An aspartate in a strongly acidic loop is the landmark of this site on immunity protein Imm1 from Microbacterium. Beside the loop lie strands bearing hydrophobic side chains and two arginines. The binder was an antibody Fv, numbered here sequentially along each chain. All structures and binding outcomes were predicted by computation, and none was measured in a laboratory.

Target sequence: MPFRTMTTLQTWVDDFRALGYDDAEILRVIPQDSEDGEDAGLIAARLRSVSTTFYVAPGSDHESTEWAVTFEPREDAAPLPAGRVMALSGELATLAALCSFLQARSEAFLAAARDGVG

Starting design: VH: QITLKESGPTLVKPTQTLTLTCTVSGFSLTERPVHWIRQPPGKALEWLGVIWPKGSTKYNAAFMSRLTITKDNSKNQVVLTMNNMDPVDTATYYCARPDGRRTYLGYWGQGTLVTVSS VL: DIQMTQSPSSLSASVGDRVTITCKASQDILLVLAWYQQKPGKAPKLLIYDADWRATGVPDRFSGSGYGTDFTFTISSLQPEDIATYFCQQYWSKLRTFGQGTKLEIK

At the start, the aspartate, target D33, formed a salt bridge with light-chain R96. CDR-H2 gathered around target E35, while CDR-H3, CDR-L1 and CDR-L2 reached the strands. Each round was built on and compared with the working design, the best variant up to that point.

## Round 1: Heavy-chain P53G and R101G, light-chain R96M

Heavy-chain P53G and R101G were combined with light-chain R96M, and the predicted outcome was a decline in binding. Heavy-chain P53 had grazed target E35, heavy-chain R101 had rested on target L42 and Y55, and light-chain R96 had paired with target D33. The variant could not be placed reliably on the target, so the cause remained open.

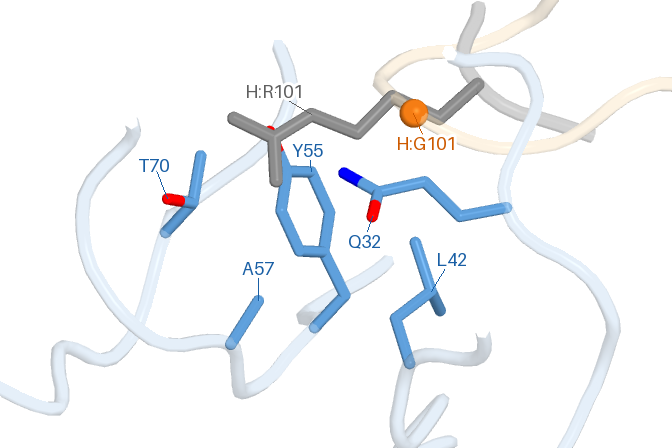
Heavy-chain R101G near target Q32, L42 and Y55, with the old side chain gray, the new residue orange and the target's residues blue. In every panel, a dashed line is a polar contact in that particular model; the description keeps to bonds found in a majority of the models.

## Round 2: Heavy-chain P53S and K54N, light-chain K94H

With heavy-chain P53S and K54N and light-chain K94H, the binder was predicted to hold the target less firmly. Both heavy-chain positions had bordered target E35, and light-chain K94 had hydrogen-bonded to the backbone of target S34. Removing two lysines beside an acidic loop plausibly weakened attraction, though no dependable structure emerged.

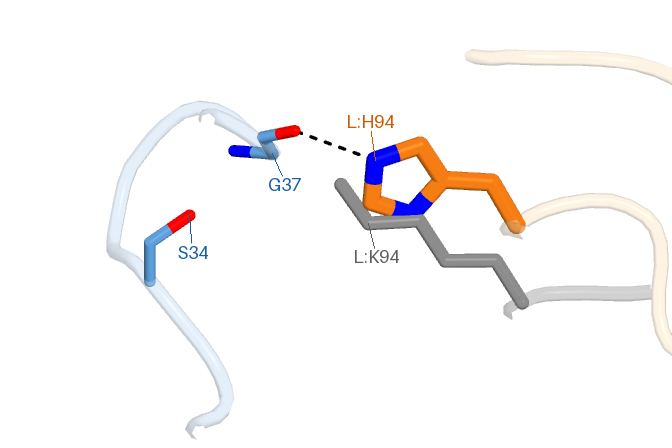
Light-chain K94H beside target S34 and G37.

## Round 3: Heavy-chain K54N and S56N

All told, the heavy-chain K54N and S56N variant was expected to bind more weakly. The lysine had lain against target E35, and the serine had hydrogen-bonded to it. Asparagine can donate hydrogen bonds but lacks lysine's charge and reach; its actual contacts were uncertain.

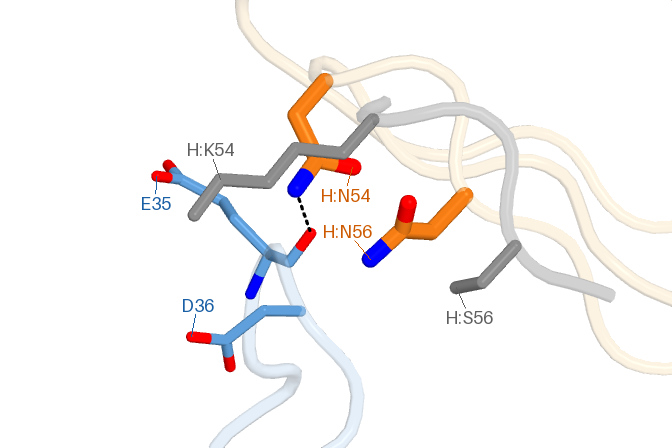
Heavy-chain K54N and S56N beside target E35 and D36.

## Round 4: Heavy-chain S56D, R101I and R102T

Binding was computed for heavy-chain S56D, R101I and R102T, which together hurt it. A hydrogen-bond partner of target E35 became an acid, inviting repulsion, and the arginines covering target L42, Y55 and I30 became shorter and neutral. Without a trustworthy bound structure, these explanations stayed tentative. The starting sequence remained the working design.

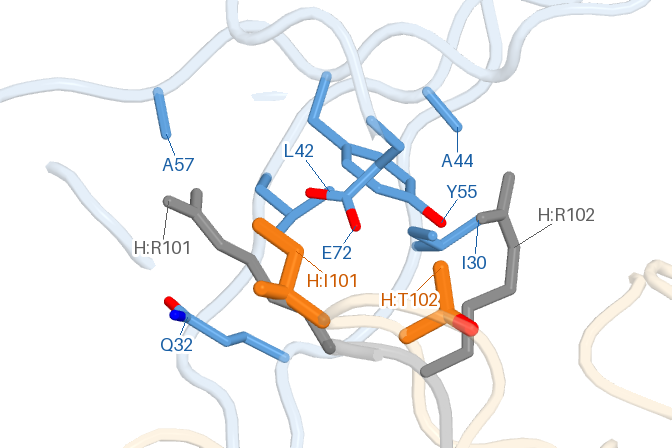
Heavy-chain R101I and R102T near target I30, L42, Y55 and E72.

## Round 5: Heavy-chain P33S

With heavy-chain P33S, predicted affinity improved over the working design. The CDR-H1 proline had only brushed target D33, whereas serine hydrogen-bonded to it. Heavy-chain W52 also settled against target S34, while light-chain R96 lost its salt bridge to target D33. A small hydroxyl donor apparently suited the carboxylate, and the salt bridge proved dispensable in this setting. The edit was kept.

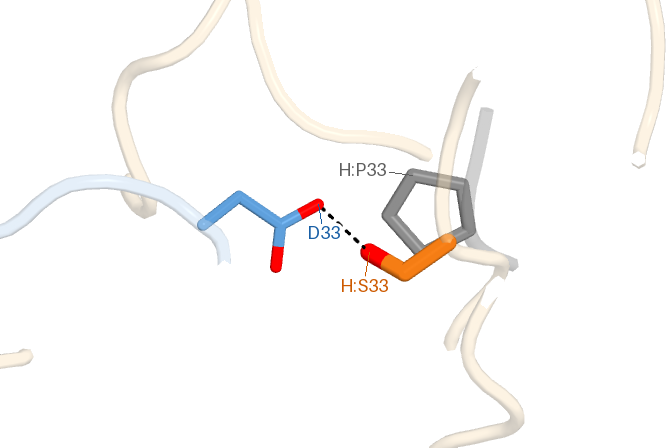
Heavy-chain P33S beside target D33.

## Round 6: Light-chain L31Y and R96K

For light-chain L31Y and R96K, binding was expected to rise. The CDR-L1 leucine had leaned on target R28; tyrosine retained that contact, extended to target V29 and hydrogen-bonded to its backbone. Neither residue at light-chain position 96 had a lasting target contact. The tyrosine was therefore the likelier contributor, although it was not tested alone. Both edits were carried forward.

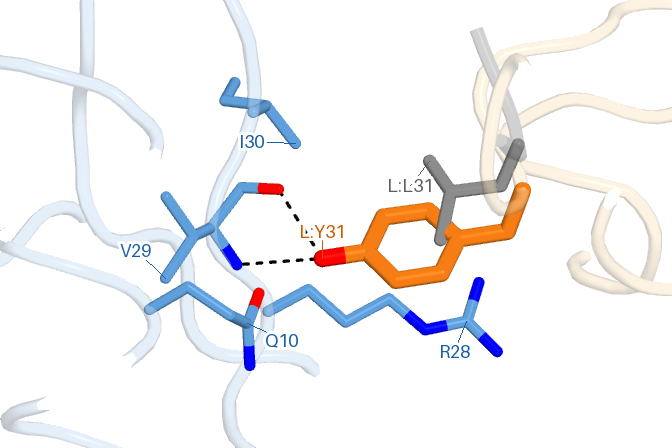
Light-chain L31Y near target R28, V29 and I30.

## Round 7: Heavy-chain R101G, light-chain Y31N

Heavy-chain R101G and light-chain Y31N were introduced, and the computed result was a decline in binding. Glycine preserved the backbone-to-backbone hydrogen bond with target D33 but gave up target L42 and Y55. Asparagine scarcely reached target R28 and lost target V29. Both edits shed packing surface, which a new hydrogen bond from light-chain Y49 to target T53 apparently could not offset.

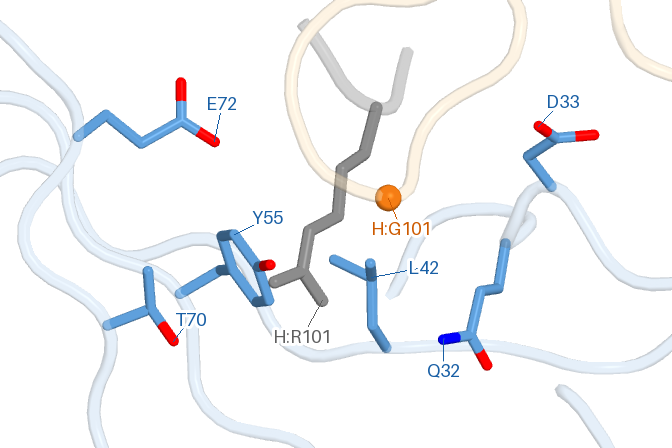
Heavy-chain R101G near target D33, L42 and Y55.

## Round 8: Heavy-chain W52H and Y107K, light-chain Y31F

With heavy-chain W52H and Y107K and light-chain Y31F, the modelled binder held the target far less firmly. Histidine still met target E35 but lost tryptophan's hydrogen bond to target D33 and its packing with S34. Lysine lost a marginal contact with target E75. Phenylalanine lay along target R28, V29 and I30 without the bond to the V29 backbone. Losing hydrogen bonds at both loop and strand may explain the large drop, but no edit was isolated.

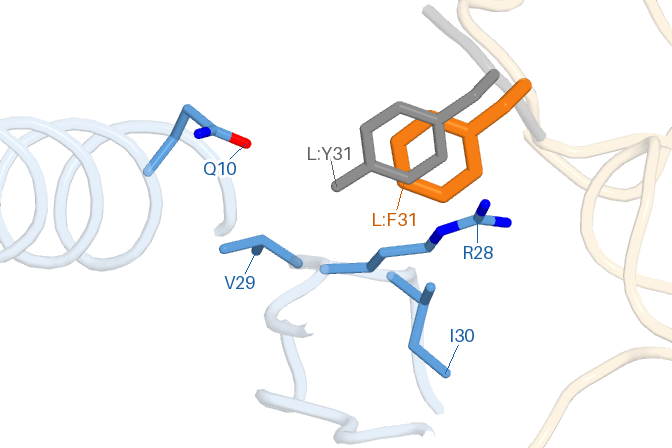
Light-chain Y31F near target R28, V29 and I30.

## Round 9: Heavy-chain R102F, light-chain V32M

After heavy-chain R102F and light-chain V32M, predicted affinity diminished relative to the working design. Phenylalanine spread from target I30 onto L42, T53 and Y55, and methionine reached target I30 as well as P31. Meanwhile heavy-chain R101 lost its contact with target L42 and its backbone bond to Y55. The added hydrophobic bulk may have competed with a neighbour for the same surface.

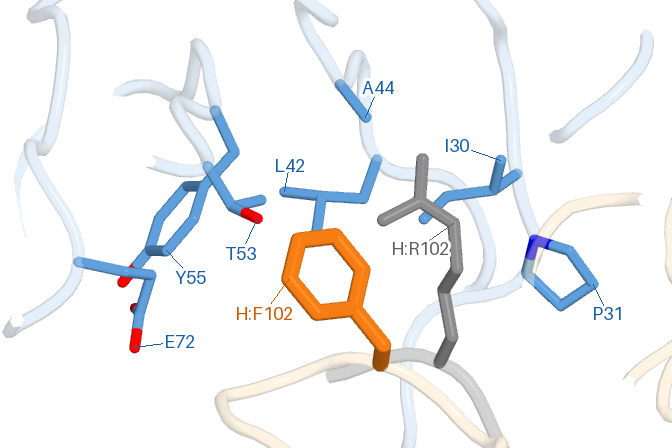
Heavy-chain R102F among target I30, L42, T53 and Y55.

## Round 10: Heavy-chain P53E and R101P

For heavy-chain P53E and R101P, binding was expected to fall. Proline maintained the contacts with target D33, L42 and Y55, except for the backbone hydrogen bond to Y55. Glutamate found no stable partner, and neighbouring heavy-chain K54 lost a backbone bond to target E35. Both edits made the binder more negative, probably a handicap near the acidic loop.

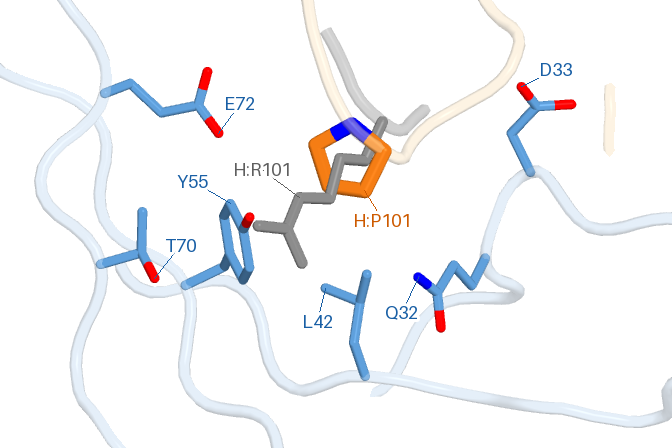
Heavy-chain R101P near target D33, L42 and Y55.

## Round 11: Heavy-chain G106L, light-chain W53F and W92Y

The binder received heavy-chain G106L with light-chain W53F and W92Y, and predicted binding declined. Heavy-chain position 106 made no persistent contact before or after. Phenylalanine still rested on target R46, but tyrosine only skimmed target M6 and P31, where tryptophan had packed against M6. Smaller rings may have covered the surface less well, though an indirect effect of the leucine was also possible.

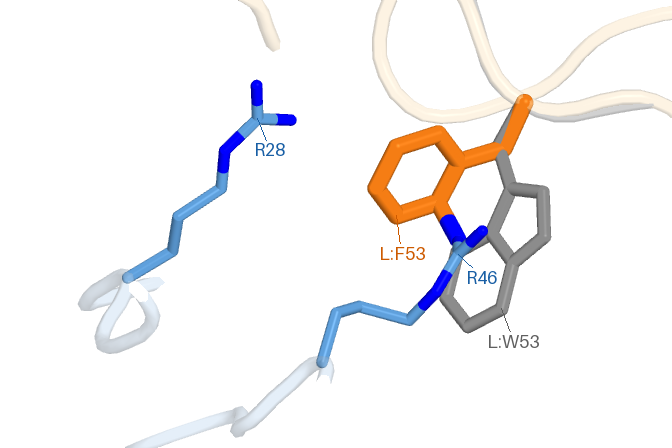
Light-chain W53F near target R28 and R46, with the old binder laid onto the new pose.

## Round 12: Heavy-chain R101K, light-chain D52Y and R54S

With heavy-chain R101K and light-chain D52Y and R54S, the binder's predicted grip loosened. Lysine reproduced arginine's contacts apart from the backbone bond to target Y55, and serine gained a backbone hydrogen bond to target R46, which its predecessor had hardly touched. Light-chain D52 had formed a salt bridge with target R28, whereas tyrosine offered only packing. Loss of that charge pair was a plausible cost.

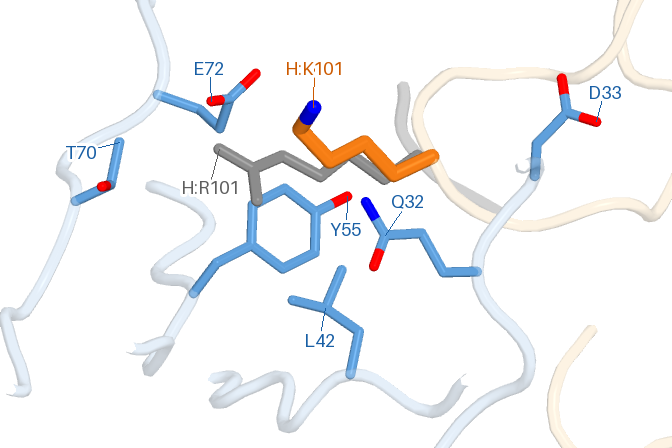
Heavy-chain R101K near target D33, L42 and Y55.

## Round 13: Heavy-chain W52Y and R101Y

Overall, the heavy-chain W52Y and R101Y variant was computed to bind more weakly. Heavy-chain Y52 lay against target D33, S34 and E35 but made no hydrogen bond to D33. Heavy-chain Y101 kept the strand packing without the backbone bond to target Y55. As in round 8, the result suggested that tryptophan placed its donor better than another aromatic ring did, although the second edit clouded the comparison.

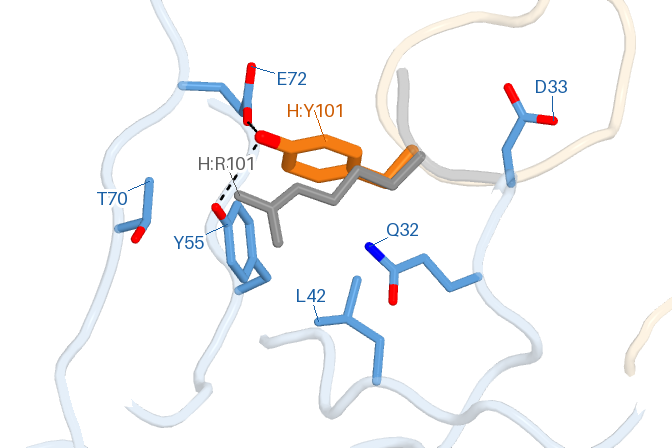
Heavy-chain R101Y near target D33, L42 and Y55.

## Round 14: Heavy-chain S33H

Binding was modelled for heavy-chain S33H, which hurt it. Histidine pressed against target D33 and hydrogen-bonded to both its side chain and backbone, and heavy-chain H35 added another bond. However, heavy-chain W52 switched its bond to the backbone of target D33, and heavy-chain K54 lost its hold on target E35. The larger residue seemed to gain local contacts at the expense of CDR-H2, and serine stayed.

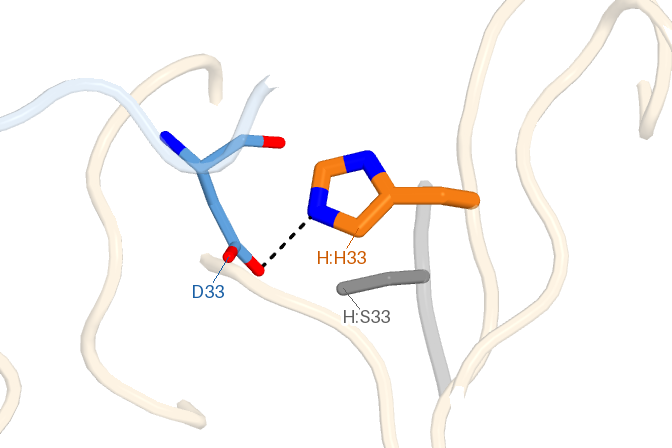
Heavy-chain S33H beside target D33.

## Round 15: Light-chain V32G

With light-chain V32G, computed affinity dropped below that of the working design. Valine had sat against target P31, and glycine left no steady contact. New packing by heavy-chain P98 and T103 on target D33 and Q32 did not compensate. This single edit suggested that the proline ring was best met by a nonpolar side chain, though glycine may also have loosened CDR-L1.

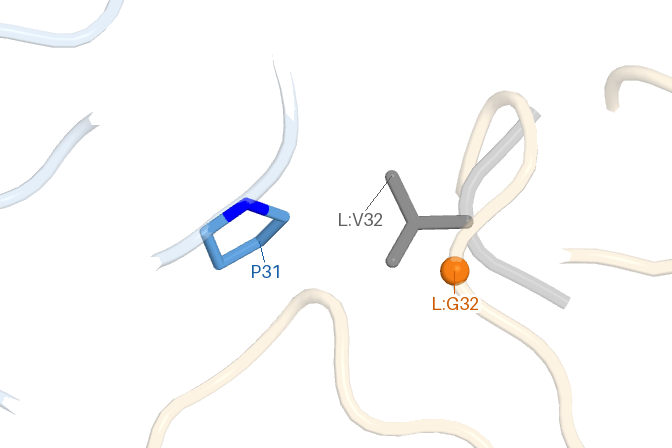
Light-chain V32G beside target P31.

## Round 16: Heavy-chain Y104V, light-chain L30R and Y91S

For heavy-chain Y104V with light-chain L30R and Y91S, binding was expected to rise. Direct contacts explained little: heavy-chain position 104 still had no steady partner, light-chain R30 just reached target M6 and Q10, and light-chain position 91 still grazed target P31.

Elsewhere, heavy-chain R102 gained a salt bridge with target E72, and heavy-chain P98 and R101 met target D33 and Q32, respectively. Trimming two tyrosines may have let CDR-H3 settle differently. Light-chain Y31 lost its packing with target V29, and the backbone bond from heavy-chain R101 to target Y55 disappeared here too, making its loss a poor explanation for earlier declines. All three edits were kept.

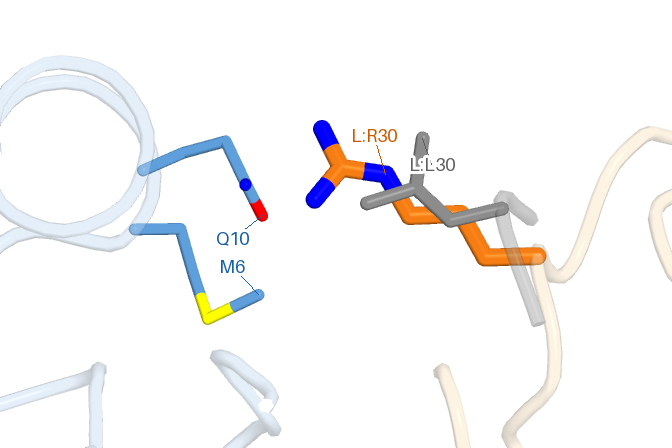
Light-chain L30R near target M6 and Q10.

## Round 17: Light-chain Y49F and T56V

Light-chain Y49F and T56V were made, and the predicted outcome was essentially no change in binding. The framework phenylalanine brushed target T53 as tyrosine had, valine replaced threonine against target E75, and light-chain D52 gained a salt bridge with target R46. Neither hydroxyl appeared important, and the edits were not adopted.

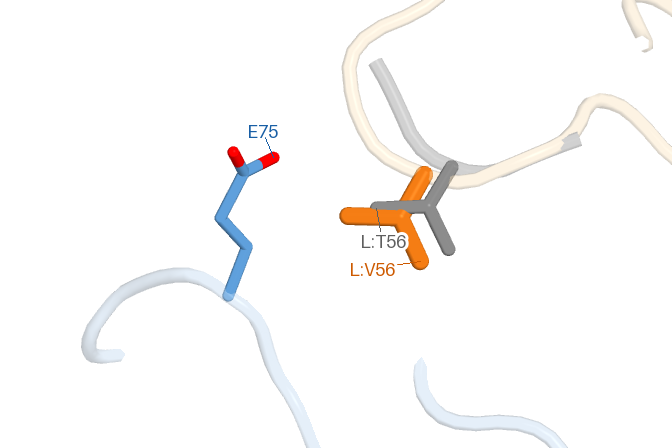
Light-chain T56V beside target E75.

## The resulting design and the target's preferences

The best design came from round 16 and was predicted to bind far better than the start. It carried heavy-chain P33S and Y104V and light-chain L30R, L31Y, Y91S and R96K, and its interface was modelled with confidence.

Final design: VH: QITLKESGPTLVKPTQTLTLTCTVSGFSLTERSVHWIRQPPGKALEWLGVIWPKGSTKYNAAFMSRLTITKDNSKNQVVLTMNNMDPVDTATYYCARPDGRRTVLGYWGQGTLVTVSS VL: DIQMTQSPSSLSASVGDRVTITCKASQDIRYVLAWYQQKPGKAPKLLIYDADWRATGVPDRFSGSGYGTDFTFTISSLQPEDIATYFCQQSWSKLKTFGQGTKLEIK

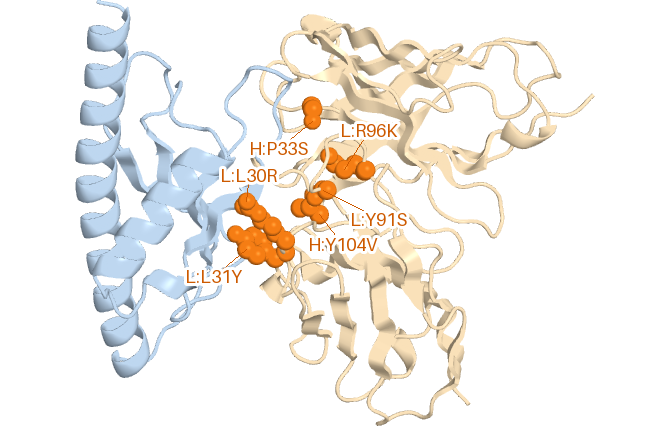
The whole final complex, with the target pale blue, the binder pale orange and side chains that differ from the start as orange spheres.

At the acidic loop, the predictions favored well-placed donors and positive charge. Heavy-chain S33 and W52 hydrogen-bonded to target D33, heavy-chain S56 and K54 engaged target E35 and E38, and light-chain K94 bonded to the backbone of target S34.

Across the strands, they favored side chains that combined packing with polar contacts. Heavy-chain R101 and R102 covered target L42, Y55 and I30, with the latter arginine also pairing with target E72. Light-chain Y31 bonded to the backbone of target V29, and acidic light-chain D52 matched target R28. Compact light-chain V32 suited target P31, while the broad rings of light-chain W53 and W92 covered target R46 and M6.

The predictions argued against histidine at heavy-chain position 33 and glycine at light-chain position 32. Less directly, because the edits came in groups, they discouraged removing positive charge or adding acids near the loop, replacing the interface tryptophans or light-chain Y31, and crowding target I30 with hydrophobic bulk.